Interface edits in a minibinder designed against ribosomal protein L17

The starting design was a 77-residue minibinder, modelled with three helices lying against a mostly helical face of 50S ribosomal protein L17 from an Elusimicrobiota bacterium. All structures and changes in binding described here were computed, not measured at the bench.

Target sequence: MIKNISKRKLNRSSSHRIATLKNLAGNLIRYESIKTTQAKAKELRWFIERLISRIKKTKELFNQYRIANRFLFSEQLSDKLIKVIIPRYKDINSGYIKIANLGNRKGDNAKMCIVKFK

Starting design: DEEVERELNAGKTPEETLGEFMRFARFFLSMQGKTAAALPAMSGEERARTIAQMQEELGQVAHSVERFLVNMARLLQ

This is the structural model for those sequences.
Amino acid sequence: MIKNISKRKLNRSSSHRIATLKNLAGNLIRYESIKTTQAKAKELRWFIERLISRIKKTKELFNQYRIANRFLFSEQLSDKLIKVIIPRYKDINSGYIKIANLGNRKGDNAKMCIVKFK
Amino acid sequence: DEEVERELNAGKTPEETLGEFMRFARFFLSMQGKTAAALPAMSGEERARTIAQMQEELGQVAHSVERFLVNMARLLQ
Repeated sequence: MIKNISKRKLNRSSSHRIATLKNLAGNLIRYESIKTTQAKAKELRWFIERLISRIKKTKELFNQYRIANRFLFSEQLSDKLIKVIIPRYKDINSGYIKIANLGNRKGDNAKMCIVKFK
Repeated sequence: DEEVERELNAGKTPEETLGEFMRFARFFLSMQGKTAAALPAMSGEERARTIAQMQEELGQVAHSVERFLVNMARLLQ
């Protein structure tokens, strides 16, 4: 099942999975702290940190918004990410996201986490 | 930035790129307008910081406009 974890499959073929990540990213940007499962938290961290990294290495403002708009559902989310969130981390290149374990949820025993900006 | 710009422009006509730029400009001005409307309610120190930030952002947009105009002129040749 190694090819099941291929970055190409995640980026190309799973529109439902990408839409789920976009929704989680939007909520993380909007509320700056969200609760989700551990599996989704790890995917969200990867998604957000890749996005921030691409934006930080892009100098022109127009192009920064074009990048963010590809991965977020609204210009307002892109604006907050670029103007408010990213400037907090101008001195670091990684580690923008903290995942804190909350233990297992009763019922389905899912590992739950808080995902937040550092 | 040329590598990122090449990727972002891939498969787009000049008309599509212009439309994308116009959407960006409208959004930016709308957000600047909302910030300007909030200025009277701010403390003097907060207001001064906000004005300075707005001026810096306007400079960044002006640079993006200049670059965009040059690129469009080259496409017409």

On the binder's first helix, Leu8 nestled among target Asn63, Arg66, Ile67 and Arg70. On the second, Glu20 formed a salt bridge with target Arg66, while Phe21, Phe24 and Phe27 lay along a surface including target Leu61, Phe62 and Tyr65. On the third, Glu57 and Arg67 paired with target Lys83 and Glu60, respectively. Each mutant was made from, and compared with, the best design so far, termed the reference.

The F21Y/F24S mutant ranked far lower than the starting design. Both binder phenylalanines had rested against target Phe62, with Phe24 also reaching Leu61 and Tyr65, and the mutant could not be placed reliably. Serine probably left this hydrophobic patch uncovered, although the new hydroxyl at position 21 may have contributed.

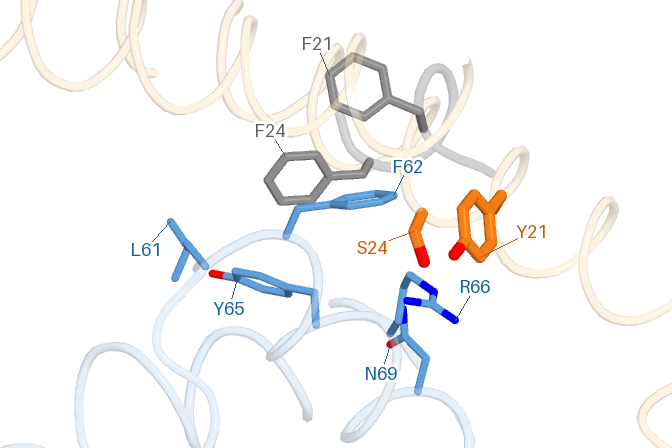
F21Y/F24S beside target Leu61, Phe62 and Tyr65, with old side chains in gray, new ones in orange and target residues in blue. In every panel, a dashed line is a polar contact in that particular model; the description keeps to bonds found in a majority of the models.

E20N/R23Q was predicted to impair binding severely. Binder Glu20 had touched target Phe62 and paired with Arg66, while binder Arg23 had lain against target Glu75. No dependable pose emerged with neutral amides in their place, suggesting that charge complementarity mattered at one or both sites.

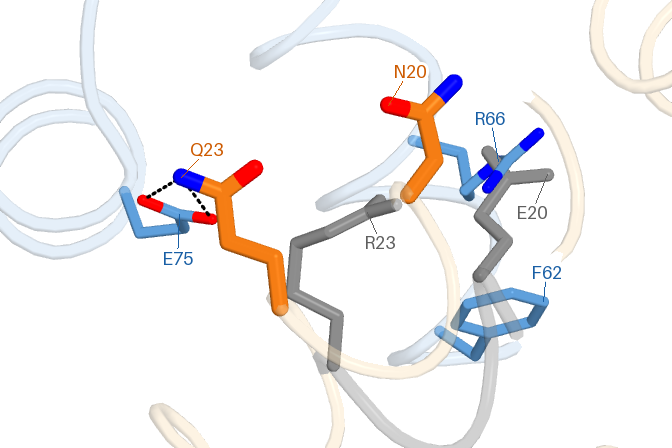
E20N/R23Q with target Phe62, Arg66 and Glu75.

For L8Y/E20N, the predicted effect was strongly negative, and the binder's placement became uncertain. Tyrosine may have been too large for the leucine's niche around target Ile67, and asparagine could not reproduce the salt bridge to target Arg66. Either edit could have been responsible.

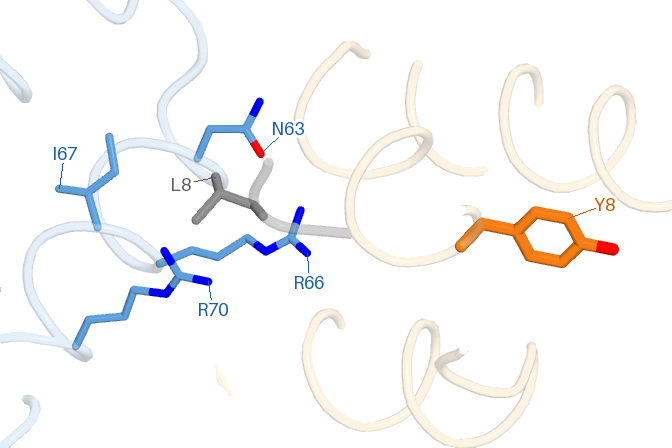
L8Y laid onto the reference pose, among target Asn63, Arg66, Ile67 and Arg70.

F21M/R23K ranked about level with the reference and was not kept. Binder Met21 preserved the contact with target Phe62, so a flexible nonpolar chain seemed able to replace the ring. Lys23 only grazed target Glu75. Elsewhere, binder Ser64 gained a hydrogen bond to target Glu60, and binder Glu20 lost contact with target Phe62.

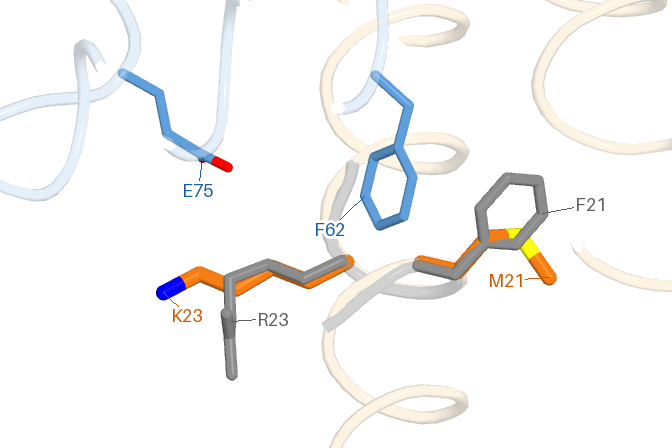
F21M/R23K next to target Phe62 and Glu75.

With F21H/F27Y, the modelled interface deteriorated sharply, leaving no trustworthy pose. Binder Phe27 had contacted target Tyr65, Glu75, Gln76 and Asp79. A polar histidine at position 21 plausibly suited target Phe62 less well than methionine had, but its effect could not be separated from that of Tyr27.

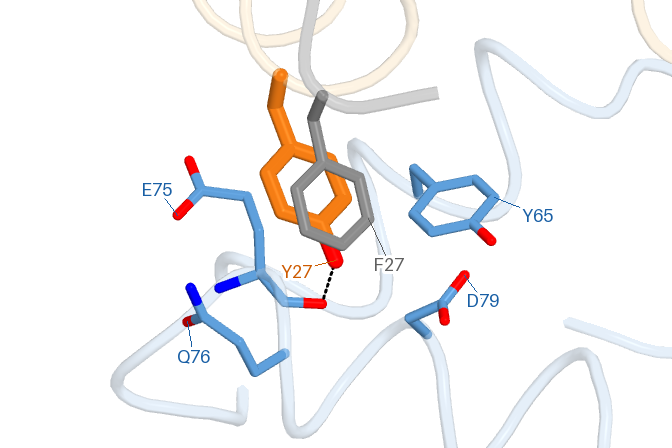
F27Y with target Tyr65, Glu75, Gln76 and Asp79.

F27H/S64Y left predicted binding essentially unchanged, and the reference stood. Binder His27 gave up target Tyr65 and Gln76 but stayed against Glu75 and hydrogen-bonded to Asp79. Binder Tyr64 settled on target Phe62, which serine had scarcely reached. Such gains may have offset the packing lost at target Lys83 and Glu60.

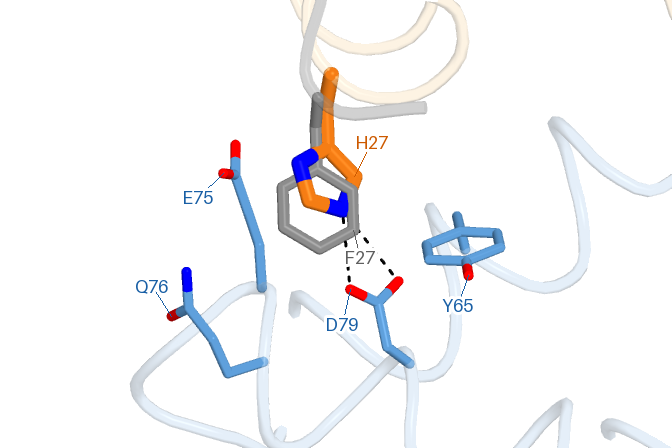
F27H beside target Tyr65, Glu75, Gln76 and Asp79.

E57Y/S64H was expected to hurt binding greatly. It removed the charge that paired with target Lys83 and put histidine near target Glu60, Leu61 and Phe62, and no clear binding mode resulted. Since position 64 had accommodated tyrosine, the ring at 57 was the likelier cause, though it was never tested alone.

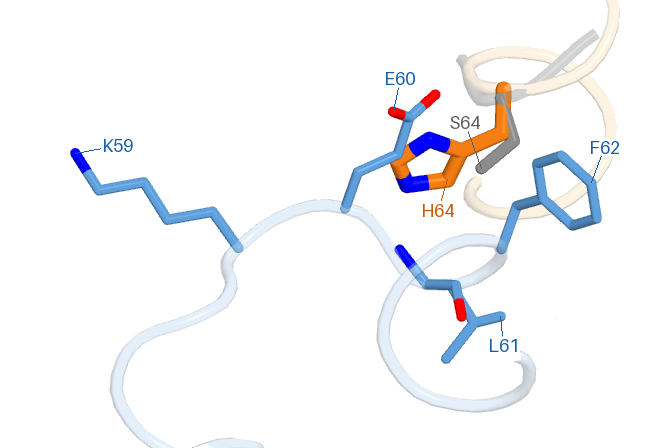
S64H laid onto the reference pose, near target Lys59, Glu60, Leu61 and Phe62.

K12R/F24Y ranked far below the reference. Binder Tyr24 gained hydrogen bonds to target Asn69 and the backbone of Tyr65 but left Leu61. Binder Arg12 lay near target Arg70 as well as Arg66. Lost hydrophobic packing, added repulsion or both apparently outweighed the new bonds.

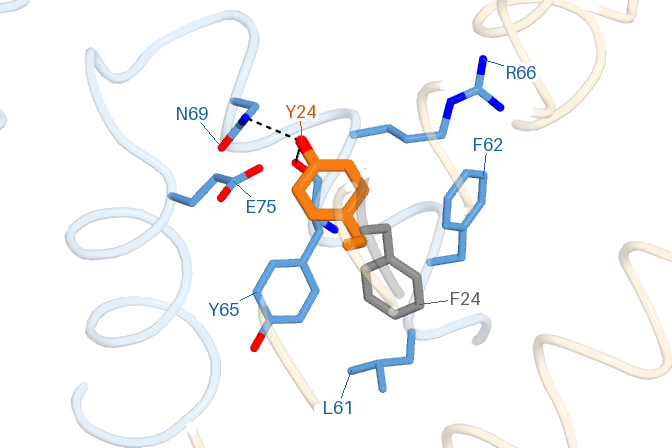
F24Y among target Leu61, Phe62, Tyr65, Asn69 and Glu75.

E20Q/F24Y had a large negative predicted effect. Binder Gln20 made only a hydrogen bond to target Arg66, losing the salt bridge and the packing against Phe62, and binder Tyr24 again missed target Leu61. The recurring losses implicated both positions without isolating either.

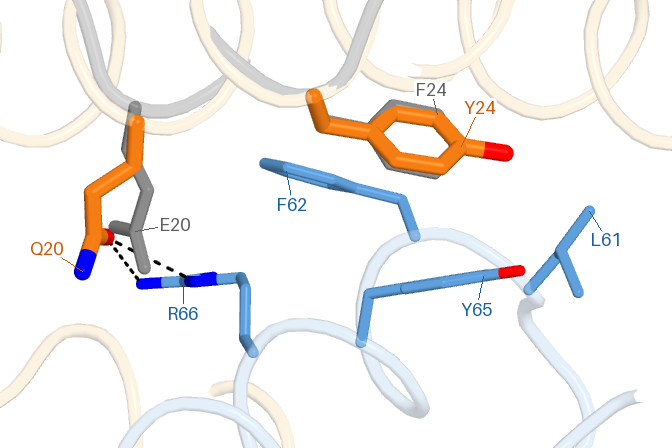
E20Q/F24Y with target Leu61, Phe62, Tyr65 and Arg66.

M31E/V61K was predicted to impair binding substantially. Binder Met31 had only brushed target Asp79 and Lys83, and glutamate brought a like charge near Asp79. Binder Lys61 pressed against target Leu61, which valine had hardly touched, while binder Phe24 lost that contact. The lysine may therefore have disturbed the hydrophobic patch.

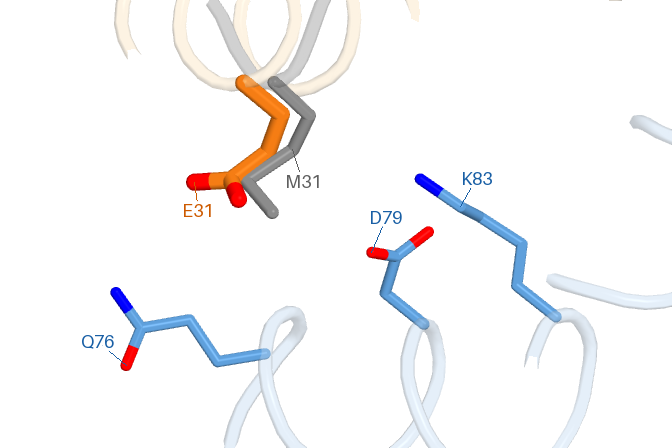
M31E near target Gln76, Asp79 and Lys83.

In the E5S/N9A mutant, the modelled interface deteriorated badly, and the binder had no well-defined position. Removing the acid near target Glu60 should have eased repulsion, so the loss of binder Asn9's hydrogen bond to target Arg66 seemed the more plausible explanation.

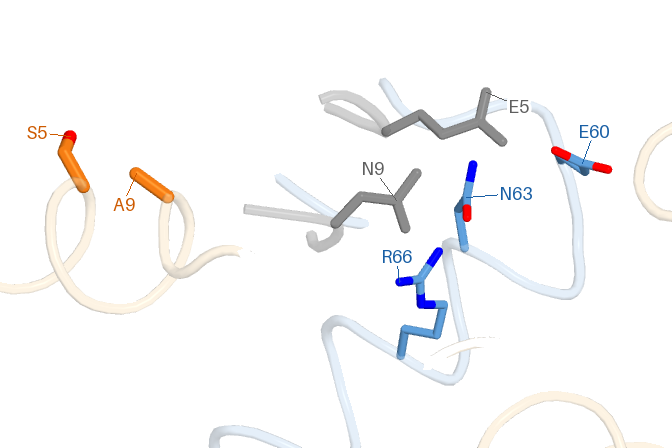
E5S/N9A laid onto the reference pose, beside target Glu60, Asn63 and Arg66.

L8F/R67L ranked much lower. The binder shifted, carrying Phe8 onto a different surface that included target Trp46, Phe47, Leu51 and Phe71. Binder Glu7 lost its salt bridge to target Arg54, and Asn9 its hydrogen bond to target Arg66. Binder Leu67 still touched target Glu60 but could not pair with its charge. The phenyl ring may have fitted the original leucine site poorly.

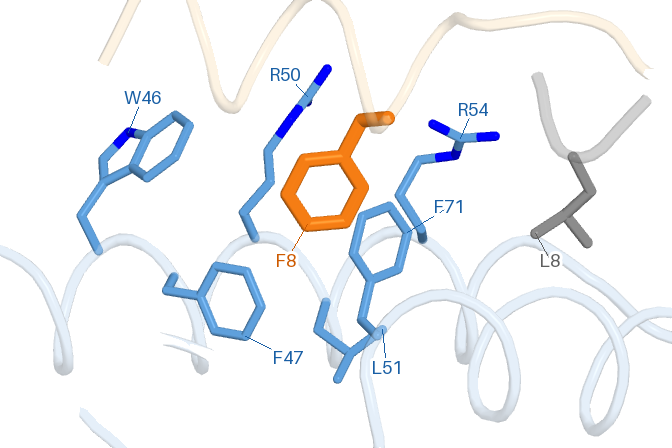
L8F with the old binder laid onto the new pose, among target Trp46, Phe47, Arg50, Leu51, Arg54 and Phe71.

The predicted effect of V4S/E5R was roughly neutral, and neither edit was retained. Binder position 4 exchanged packing against target Ile67 for a hydrogen bond to Thr58, while binder Arg5 made only glancing contact with target Glu60 and Asn63. This end of the helix appeared permissive.

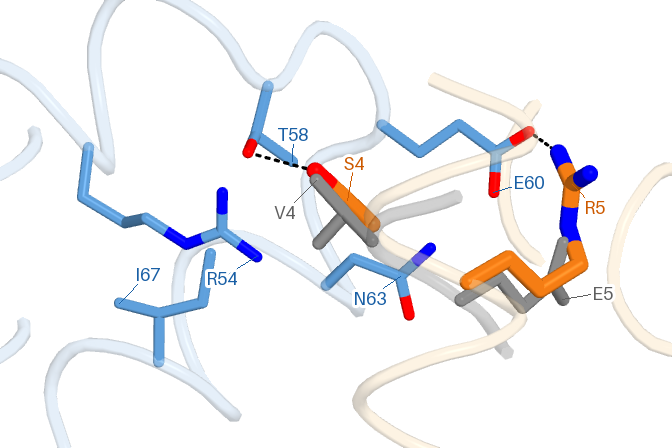
V4S/E5R near target Thr58, Glu60, Asn63 and Ile67.

L8I/N9T was expected to hurt binding. Binder Ile8 stayed against target Asn63, Arg66 and Ile67 but lost Arg70 and the backbone hydrogen bond to Arg66. Thr9 barely reached the arginine to which asparagine had bonded. Both new side chains branch close to the backbone, which may have limited their reach and suited the helix less well.

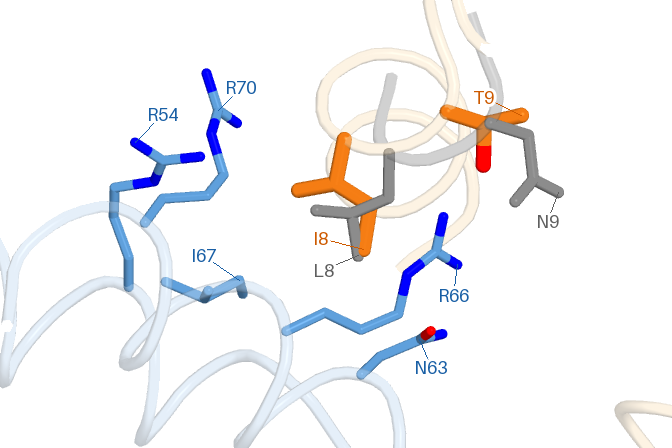
L8I/N9T with target Asn63, Arg66, Ile67 and Arg70.

T17L/G33A was predicted to improve binding and became the reference. Neither binder position had made a steady target contact, and afterwards Leu17 merely skimmed target Arg66. Binder Ser64 gained a hydrogen bond to target Glu60, while binder Arg67 lost its salt bridge there. These contacts did not clearly explain the gain. Leucine and alanine favor helices more than threonine and glycine do, so the second helix may have been stabilized.

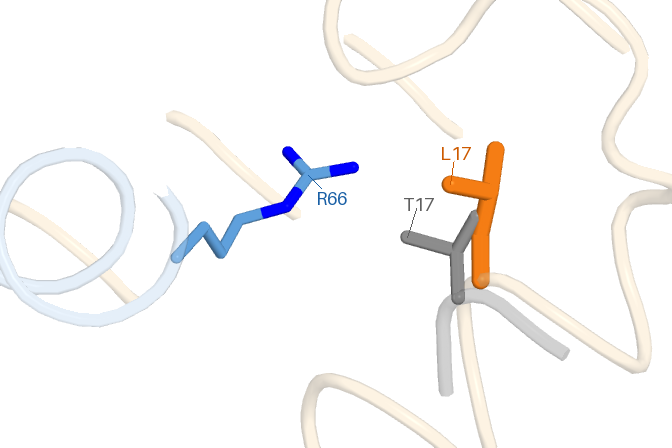
T17L beside target Arg66.

M31E/E57Q, made on this new reference, ranked higher and was kept. Binder Gln57 remained against target Lys83 without the salt bridge, and Glu31 again sat near the like charge of target Asp79, so neither offered an obvious local benefit. Binder Phe28 gained packing against target Tyr65, perhaps an indirect source of the gain, while binder Arg23 lost packing against target Glu75. The result suggested that the earlier M31E/V61K loss owed more to the lysine, and the E57Y/S64H loss to something other than the missing charge, although the background now differed.

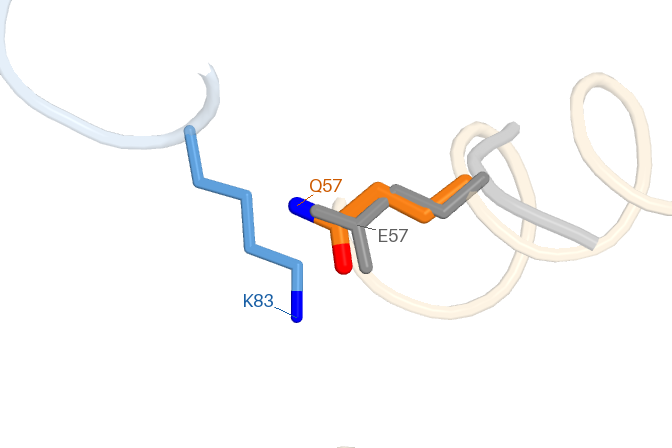
E57Q beside target Lys83.

The best design overall carried T17L/M31E/G33A/E57Q. It ranked higher than the starting design, and its interface was predicted with confidence.

Final design: DEEVERELNAGKTPEELLGEFMRFARFFLSEQAKTAAALPAMSGEERARTIAQMQEQLGQVAHSVERFLVNMARLLQ

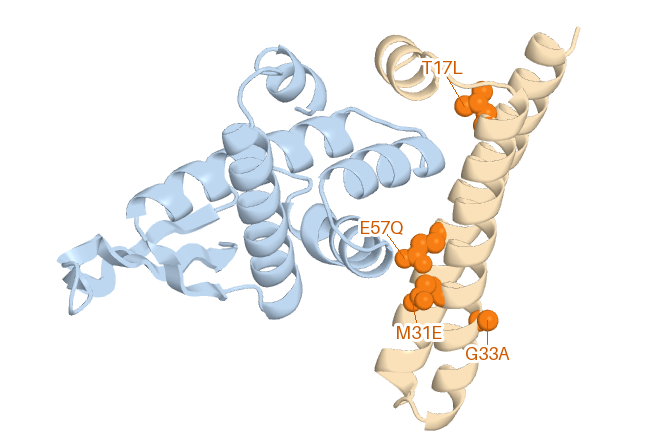
The final complex, with the target in pale blue, the binder in pale orange and side chains that differ from the start as orange spheres.

Taken together, the predictions favored a binder that covered target Leu61, Phe62 and Tyr65 with nonpolar side chains: phenylalanine at binder position 24, phenylalanine or methionine at 21, and Phe28 alongside. Around target Arg66, they favored leucine at binder position 8, a hydrogen-bonding asparagine at 9 and a negatively charged glutamate at 20. Near target Glu75 and Asp79, they accepted arginine or lysine at binder position 23 and phenylalanine or histidine at 27. The predicted gains came from helix-favoring residues at 17 and 33, and from Glu31 combined with Gln57 near target Lys83.

The predictions disfavored mutants with serine or tyrosine at binder position 24, tyrosine or histidine at 21, a neutral amide at 20, an aromatic ring or isoleucine at 8, alanine or threonine at 9, tyrosine at 57 or lysine at 61. Because the edits always came in pairs, these preferences for individual positions remained inferences.